The target was an ABM domain-containing protein from Ciceribacter.

Target sequence: MEKAYELVVYDVADRESAIAARESIKAILSTFPGYLGWRTLAAADGSAKLADMVTWRSLDDAKSAAKKVESDPAFAPFMAHVAGINLMGHFSEV

Starting nanobody, numbered sequentially along the chain: QVQLQESGGGLVQAGGSLRLSCAASGSNIADHWVGWYRQAPGKQREFVAISSGGGTYYAGSVKGRFTISRDNAKNTVYLQMNSLEPEDTAVYYCNVMMDFQFYWGQGTQVTVSA

Backbone model:
């Protein structure tokens, strides 16, 4: 199995509140099968845009996690801050 | 592709109640984030309520007054709005997040008179 790199770029309603909400769900995401790590980023220009790179043991694990995030109420405080998704995709290292 | 249609908006006096409905078609929304957002004239769209699975989450300004619920058999989401205030006047939009994309309804106007 190849590792999967999940990239998400998204707009948020308020930058600082969204960063705090993202921190609040890190422990939950780290318990998901196949989770290897999470790089949390914010737009360097200070705008209300965040990015995530999450590393998974496999693409299947990444897809299963994405499905669970779409329904798990533990993510509600974070999801409430998301105003729009610019990019979501899975990539392999080359 | 999911399509969303809101209804139930209107004019109401302060202190009154309204129930908004959002009927979904084209896809089942049962296991997805669904929510309500609102936009007042000259303001950015703001979060009101969100539901997924058995959980709900509310904006502080509406907590205790508004209740989001759903009827999965009808593929429909509701927003019960009680103790309405003039500051609640806005166009209310429902949405669903599916496959990390937001799908929006056309909105329904709620006007709360003093």
């Amino acid at each position: 199995m190849e590792k999967a790199y999940e990239l998400v770029v998204y707009d948020v309603a308020d930058r600082e509140s969204a960063i705090a909400a993202r921190e609040s769900i890190k422990a939950i995401l780290s318990t998901f099968p196949g989770y290897l790590g999470w790089r949390t980023l914010a737009a360097a220009d200070g705008s209300a845009k965040l990015a995530d790179m999450v590393t998974w043991r496999s693409l299947d694990d990444a897809k299963s996690a994405a499905k669970k995030v779409e329904s798990d109420p533990a993510f509600a405080p974070f999801m409430a801050h998301v105003a729009g998704i610019n990019l979501m995709g899975h990539f392999s290292e080359v | 592709q999911v399509q969303l249609q809101e209804s139930g908006g209107g004019l109401v006096q302060a202190g009154g109640s309204l129930r908004l409905s959002c009927a979904a078609s084209g896809s089942n929304i049962a296991d997805h984030w669904v929510g309500w957002y609102r936009q007042a004239p000259g303001k950015q769209r703001e979060f009101v309520a969100i539901s997924s699975g058995g959980g709900t989450y509310y904006a502080g300004s509406v907590k205790g007054r508004f209740t989001i619920s759903r009827d999965n058999a009808k593929n429909t989401v509701y927003l019960q709005m009680n103790s309405l205030e003039p500051e609640d006047t806005a166009v209310y939009y429902c949405n669903v997040m599916m496959d990390f994309q937001f799908y929006w309804g056309q909105g329904t106007q709620v006007t709360v008179s003093a």

All structures and outcomes were computed rather than measured, with the effect of each sequence change inferred from how a prediction model rated the interface.

The first candidate, D31G in CDR1, was predicted to be neutral. The binder's Asp31 had only grazed target Glu70 and Ser71, and glycine did the same. Removing an acid near Glu70 might have relieved some repulsion, but the position was apparently too peripheral to matter. The starting design was retained.

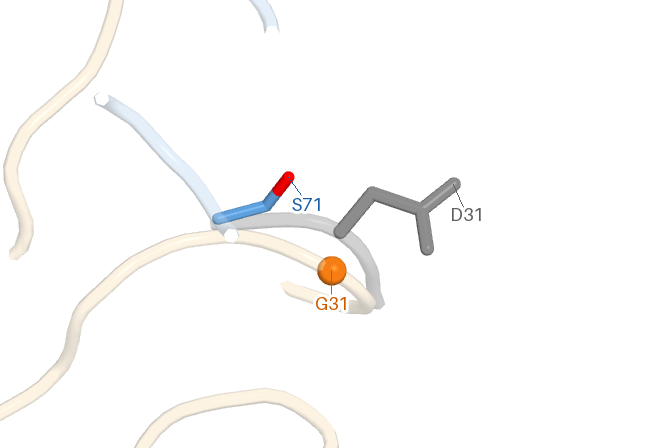
D31G beside target Ser71, with the old side chain in gray, the new one in orange and target residues in blue. These views use one predicted model apiece and draw its polar contacts as dashes; the text follows the consensus of the predictions, so the two can differ.

S52L in CDR2 was expected to enhance affinity and became the best design so far. Ser52 had rested against target Ser71 and hydrogen-bonded to its backbone. Leucine gave up that bond but extended the packing to target Asp72 and Pro73, while binder Met97 lost contact with target Glu70. Broader nonpolar coverage, including the proline ring, probably outweighed the lost bond.

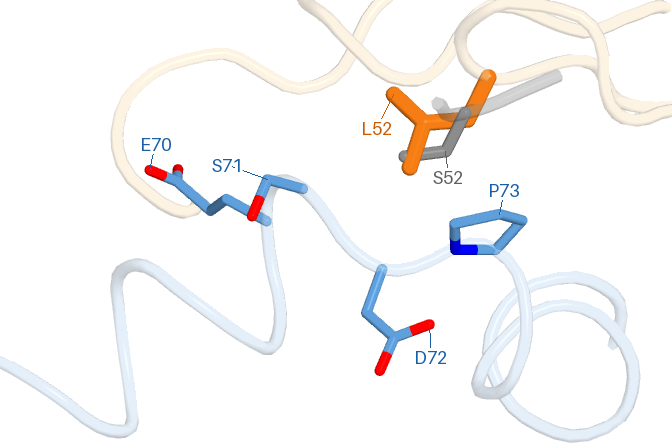
S52L with target Glu70, Ser71, Asp72 and Pro73.

With F100W in CDR3, the modelled interface improved, and the replacement was carried forward. Phe100 had lain against Ala66, Val69 and Glu70 on a target helix and Ile85 and Met88 on a strand. Tryptophan kept this packing except at Ile85 and lost a backbone hydrogen bond to Glu70. Binder Met97 regained Glu70, and binder Trp33 left target Asp72. The larger ring may have filled this mostly hydrophobic site better, although the contacts alone did not explain the gain.

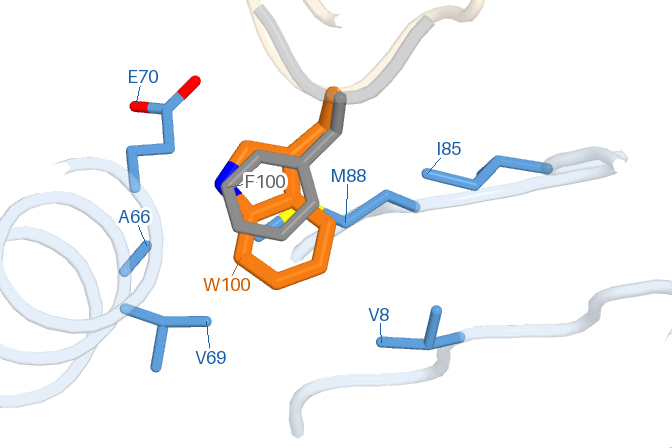
F100W among target Val8, Ala66, Val69, Glu70, Ile85 and Met88.

The candidate L52D/F102P was predicted to be strongly deleterious and was discarded. Leu52 had covered target Ser71 to Pro73, and Phe102 in CDR3 had lain along target Val82 to Ile85. The model could not place the new candidate reliably, so its contacts were unknown. Aspartate could have been repelled by target Asp72, and proline could have distorted CDR3, but the two effects were not separable.

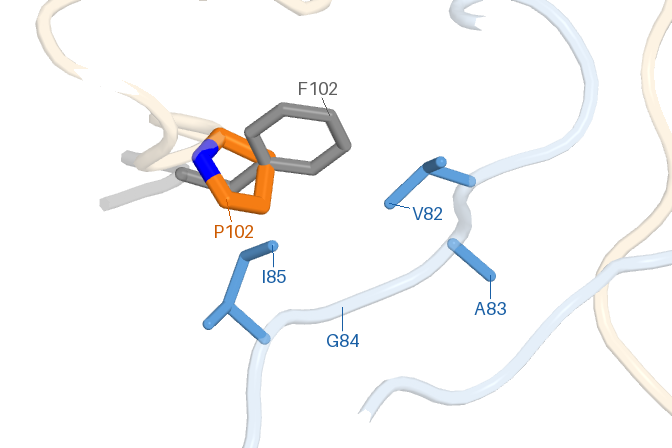
F102P with target Val82, Ala83, Gly84 and Ile85.

The calculation disfavored L52F, and leucine stayed. Phenylalanine touched only target Ser71, giving up the contacts that leucine had made with Asp72 and Pro73. Binder Ile50 also lost target Ala80, although Trp33 recovered Asp72. Hydrophobicity alone thus seemed insufficient here, with a branched aliphatic side chain fitting the surface better than a flat ring.

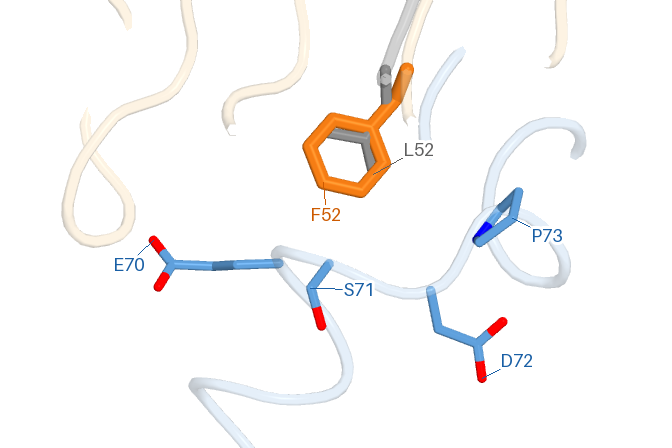
L52F with target Glu70, Ser71, Asp72 and Pro73.

W33F/W100M was expected to reduce affinity sharply and was not kept. In CDR1, Trp33 had hydrogen-bonded to the backbone of target Val69 and Glu70. Phenylalanine, which has no ring NH, lost those bonds and the contact with Pro73 while staying against Glu70, Phe75, Ala76 and Met79. Met100 restored the backbone bond to Glu70 but no longer reached Val69. Binder Ile50 and Tyr57 both left target Ala76, and Ile50 also left Ala80. Shrinking two large residues together probably loosened the interface, though neither could be blamed individually.

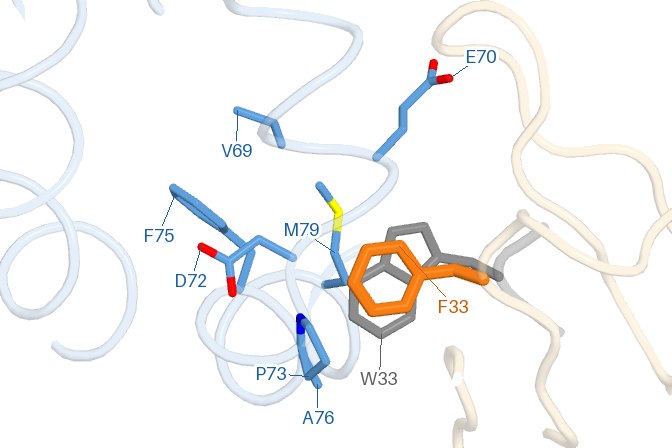
W33F with target Val69, Glu70, Asp72, Pro73, Phe75, Ala76 and Met79.

I50H in CDR2 left the modelled interface about as good as before and was not adopted. Ile50 had packed against Ala76, Met79 and Ala80 on a helical face of the target, and histidine kept Met79 and Ala80. The position appeared to tolerate a more polar ring without profiting from it.

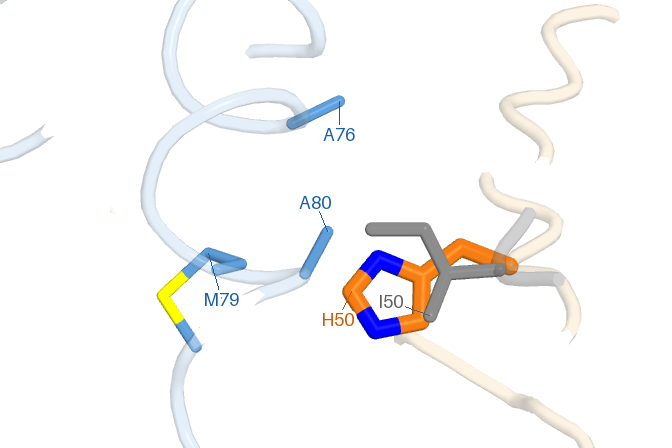
I50H facing target Ala76, Met79 and Ala80.

The modelled interface deteriorated markedly with Y57G/F102D, which was rejected. Tyr57 in CDR2 had covered target Ala76, Pro77 and Ala80, whereas glycine made no lasting contact. Asp102 exchanged the packing along target Val82 to Ile85 for a hydrogen bond to the Ile85 backbone. Binder Ile50 lost Ala76, and Trp33 gained Asp72. The new bond was probably poor compensation for uncovering two nonpolar patches.

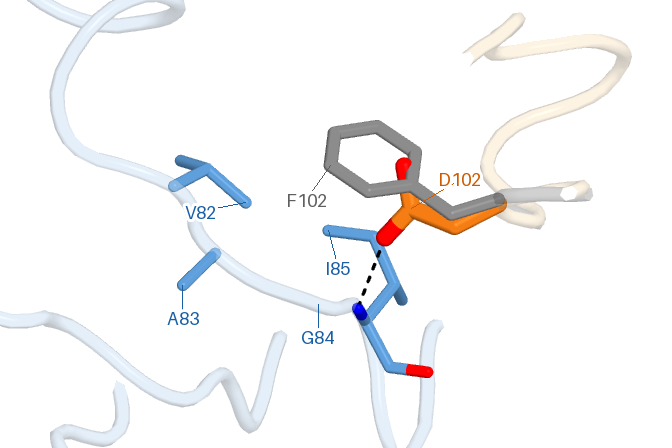
F102D with target Val82, Ala83, Gly84 and Ile85.

No appreciable change in affinity was predicted for D99E in CDR3, so aspartate remained. Asp99 had formed a backbone hydrogen bond to target Glu70 while holding its own negative charge close to that residue. Glutamate preserved the bond and no longer brought the like charges together, but any relief was apparently too small to register.

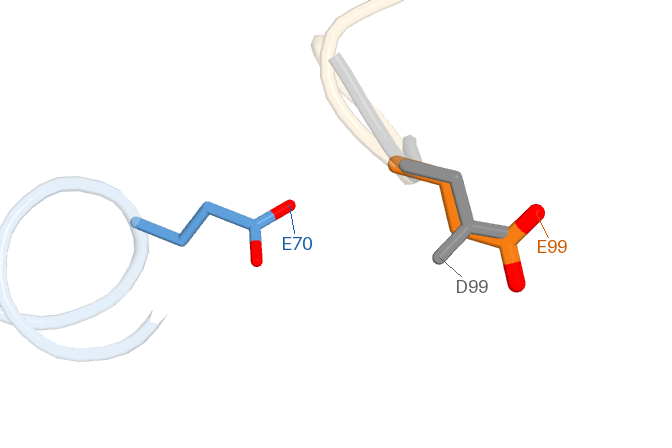
D99E beside target Glu70.

I50W/D99R was predicted to be beneficial and became the best design so far. Trp50 touched only target Ala80, whereas isoleucine had also reached Ala76 and Met79. Arg99 kept the backbone bond to target Glu70 and removed the like-charge pairing, without forming a salt bridge. Binder Trp33 gained target Asp72 but lost Phe75, Met79 and its bond to Val69. A positive charge near the acidic Glu70 may have helped, but the contacts offered no clear explanation, and neither replacement was tested alone.

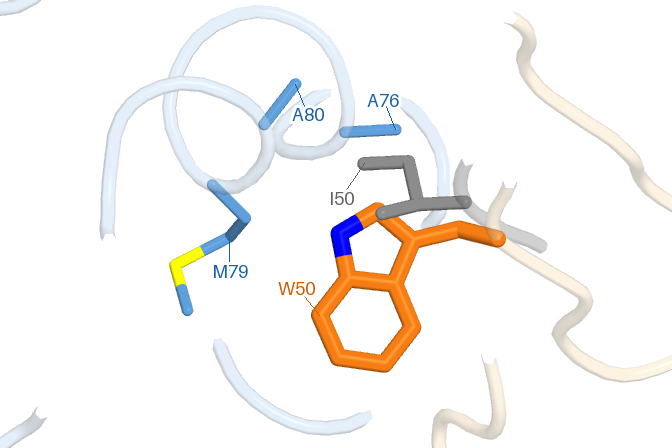
I50W facing target Ala76, Met79 and Ala80.

The calculation strongly disfavored W33L/F102K, and it was dropped. Leu33 touched target Ala76 and Met79, losing the tryptophan's hydrogen bond to Glu70 and its packing on Glu70, Asp72 and Pro73. Lys102 hydrogen-bonded to the backbone of target Met79 and Val82, but of the phenylalanine's packing it retained only Val82. In the binder, framework Tyr37 moved its backbone-directed hydrogen bond from target Val82 to Ala80, and Trp50 took over target Ala76 and Pro77 from Tyr57. Loss of nonpolar cover over Ala83 to Ile85 was a plausible, though not isolated, cause.

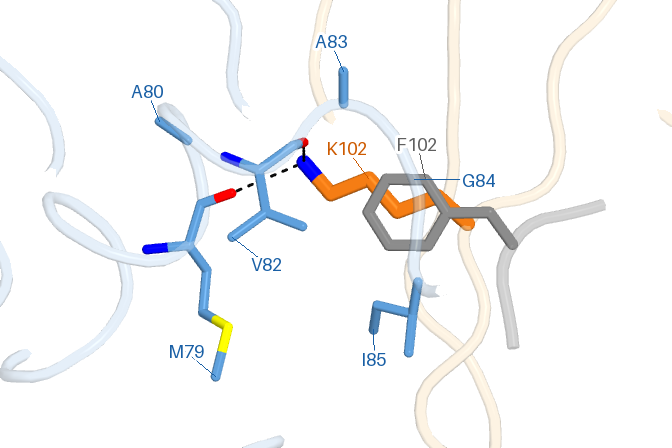
F102K with target Met79, Ala80, Val82, Ala83, Gly84 and Ile85.

W33F/F102V was expected to enhance affinity, and both replacements were carried forward. Phe33 gave up the bond to target Glu70 and settled on Ala76, Met79 and Ala80. Val102 released target Met79 and Val82 but stayed against Ala83, Gly84 and Ile85. Binder Tyr37, Trp50 and Tyr57 changed partners just as they had with W33L/F102K, so that rearrangement alone did not explain the gain. An aromatic ring on the helix combined with nonpolar contact on the strand probably distinguished this candidate. W33F had earlier belonged to a disfavored pair, suggesting that its value depended on the surrounding residues.

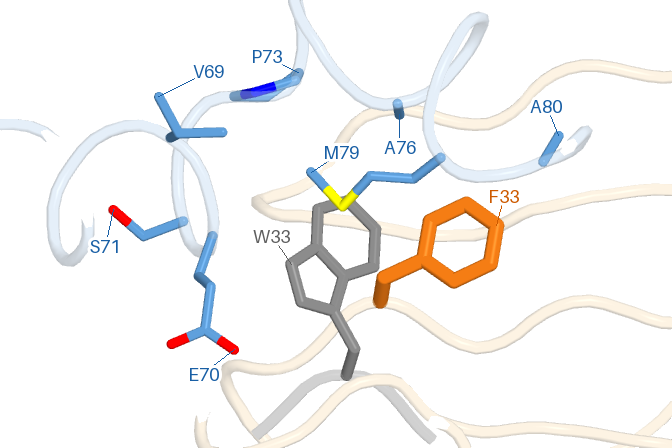
W33F with target Val69, Glu70, Ser71, Pro73, Ala76, Met79 and Ala80.

A large loss of affinity was predicted for G53Y in CDR2, and glycine was retained. Gly53 had only brushed target Pro73. Tyrosine reached target Ser71, but binder Trp50 lost Pro77 and Leu52 lost Ala76. The added side chain may have displaced its neighbors, or the loop may have needed a backbone shape most accessible to glycine.

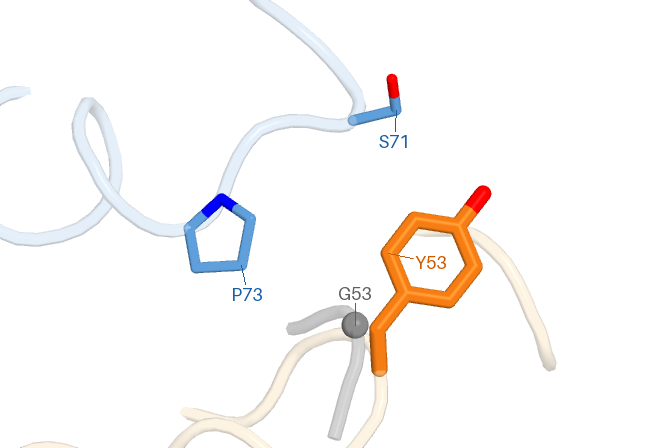
G53Y near target Ser71 and Pro73.

With G53S/M97I, the modelled interface deteriorated severely, and the candidate was set aside. Serine, like glycine, only skimmed target Pro73. In CDR3, Met97 had spanned target Met79, Val82 and Ile85, while the shorter isoleucine reached only Met79. Binder Phe33 gained target Glu70 and lost Ala80. As with G53Y, Trp50 left Pro77 and Leu52 left Ala76, hinting that even a small side chain at position 53 disturbed CDR2.

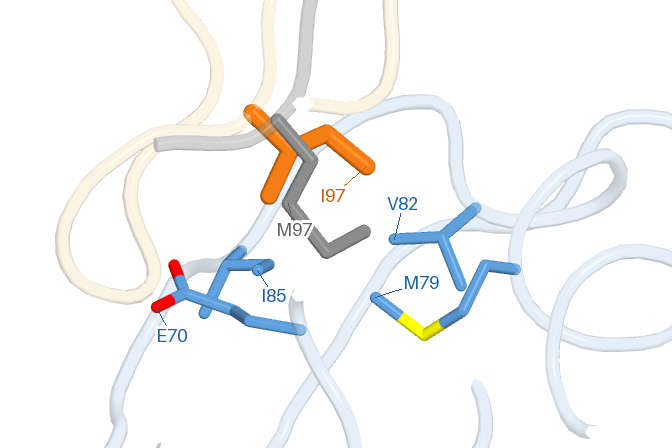
M97I with target Glu70, Met79, Val82 and Ile85.

H32Y/M97I was predicted to be neutral and did not displace the best design so far. His32 in CDR1 had made no stable contact, and tyrosine merely grazed target Glu70. Ile97 again touched only target Met79, while binder Leu52 gained Met79 and Trp100 lost Ile85. Because M97I was tolerated here, G53S was the likelier cause of the preceding decline, although compensation by Tyr32 could not be excluded.

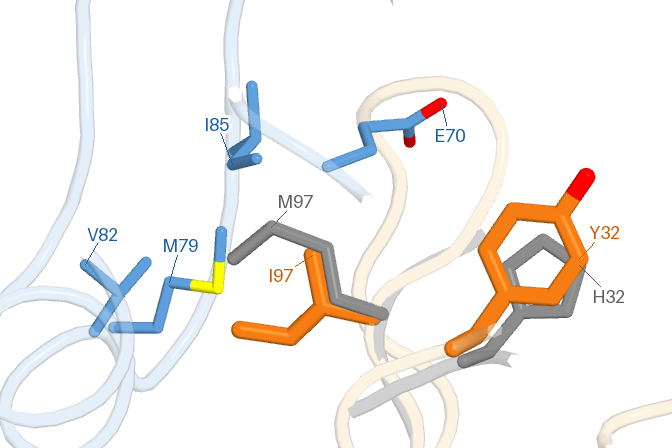
M97I/H32Y with target Glu70, Met79, Val82 and Ile85.

V102Y was disfavored by the calculation, so valine stayed. Tyrosine retained the packing on target Ala83 to Ile85, added Val82 and hydrogen-bonded to the backbone of Met79 and Val82. However, binder Phe33 left Met79 and Ala80 for Glu70, Tyr37 switched its bond from Ala80 back to Val82, and Trp50 gained Ala80. The bulkier residue seemed to gain local contacts at the expense of the fit on the helix.

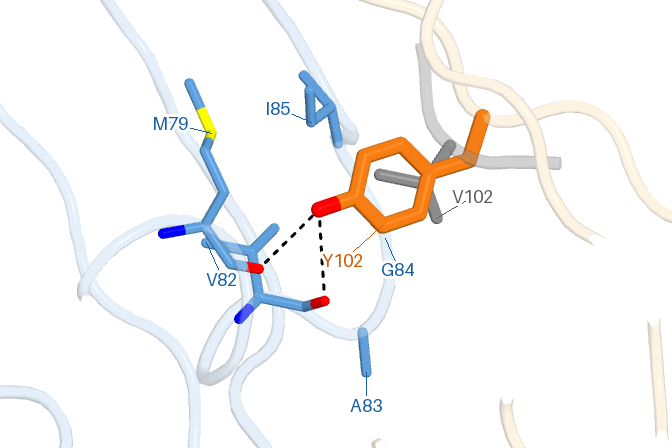
V102Y with target Met79, Val82, Ala83, Gly84 and Ile85.

L52R was expected to reduce affinity greatly and was rejected. Leucine had packed against target Ser71, Asp72, Pro73 and Ala76, and with arginine no reliable binding arrangement emerged. Despite the acidic residues nearby, a long charged side chain apparently could not substitute for compact nonpolar packing.

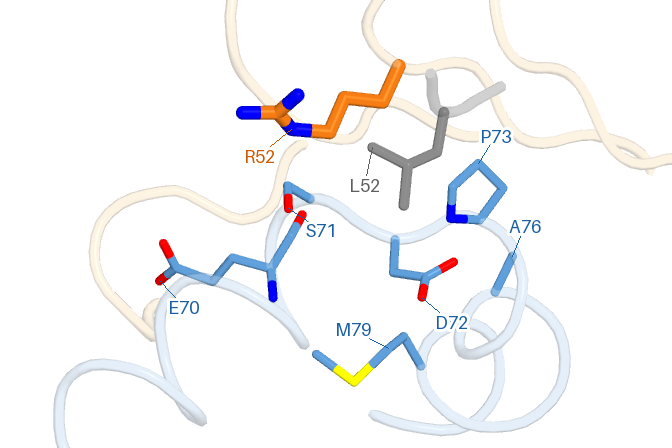
L52R with target Glu70, Ser71, Asp72, Pro73, Ala76 and Met79.

The best design overall carried W33F/I50W/S52L/D99R/F100W/F102V. Its interface was confidently modelled and was predicted to be far better than that of the starting nanobody.

Final sequence: QVQLQESGGGLVQAGGSLRLSCAASGSNIADHFVGWYRQAPGKQREFVAWSLGGGTYYAGSVKGRFTISRDNAKNTVYLQMNSLEPEDTAVYYCNVMMRWQVYWGQGTQVTVSA

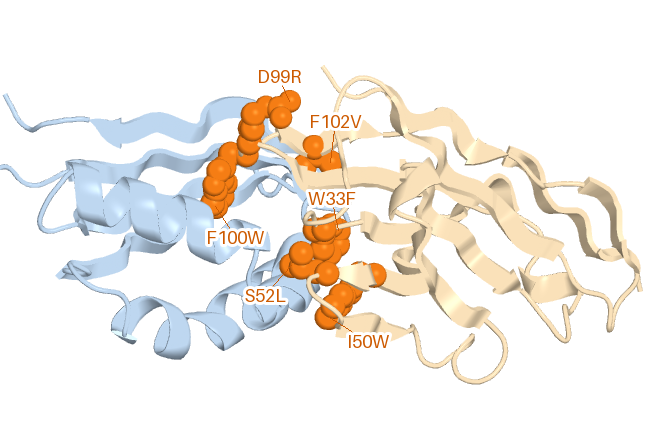
The final complex, with the target in pale blue, the binder in pale orange and the side chains that differ from the start as orange spheres.

Taken together, the predictions favored largely nonpolar coverage of the target's helical surface from Ala66 to Ala80 and of the neighboring strand residues. Tryptophan was preferred at binder position 100, where it ultimately packed against target Val8, Ala66, Val69, Glu70, Ile85 and Met88 and hydrogen-bonded to Ala66 and Glu70. Leucine was the best residue tried at position 52, over target Ser71 to Pro73 and Ala76. The aromatic binder residues Phe33, Phe47 and Trp50 together covered target Ala76, Pro77, Met79 and Ala80, while Met97 and the compact Val102 covered the stretch from Val82 to Ile85. Framework Tyr37 and Trp104 added hydrogen bonds to the backbone of target Ala80 and Ala83, respectively, and Arg99 maintained a backbone bond to Glu70. The support for Phe33, Trp50, Arg99 and Val102 came only from paired replacements.

The predictions favored keeping glycine at binder position 53 and avoiding phenylalanine or a charged residue at 52. They also disfavored tyrosine at 102, as well as candidates carrying a charge or proline there, although those had other replacements too. Peripheral changes at 31 and 32 offered no evident benefit, and new hydrogen bonds generally did not pay when nonpolar packing was lost along with them.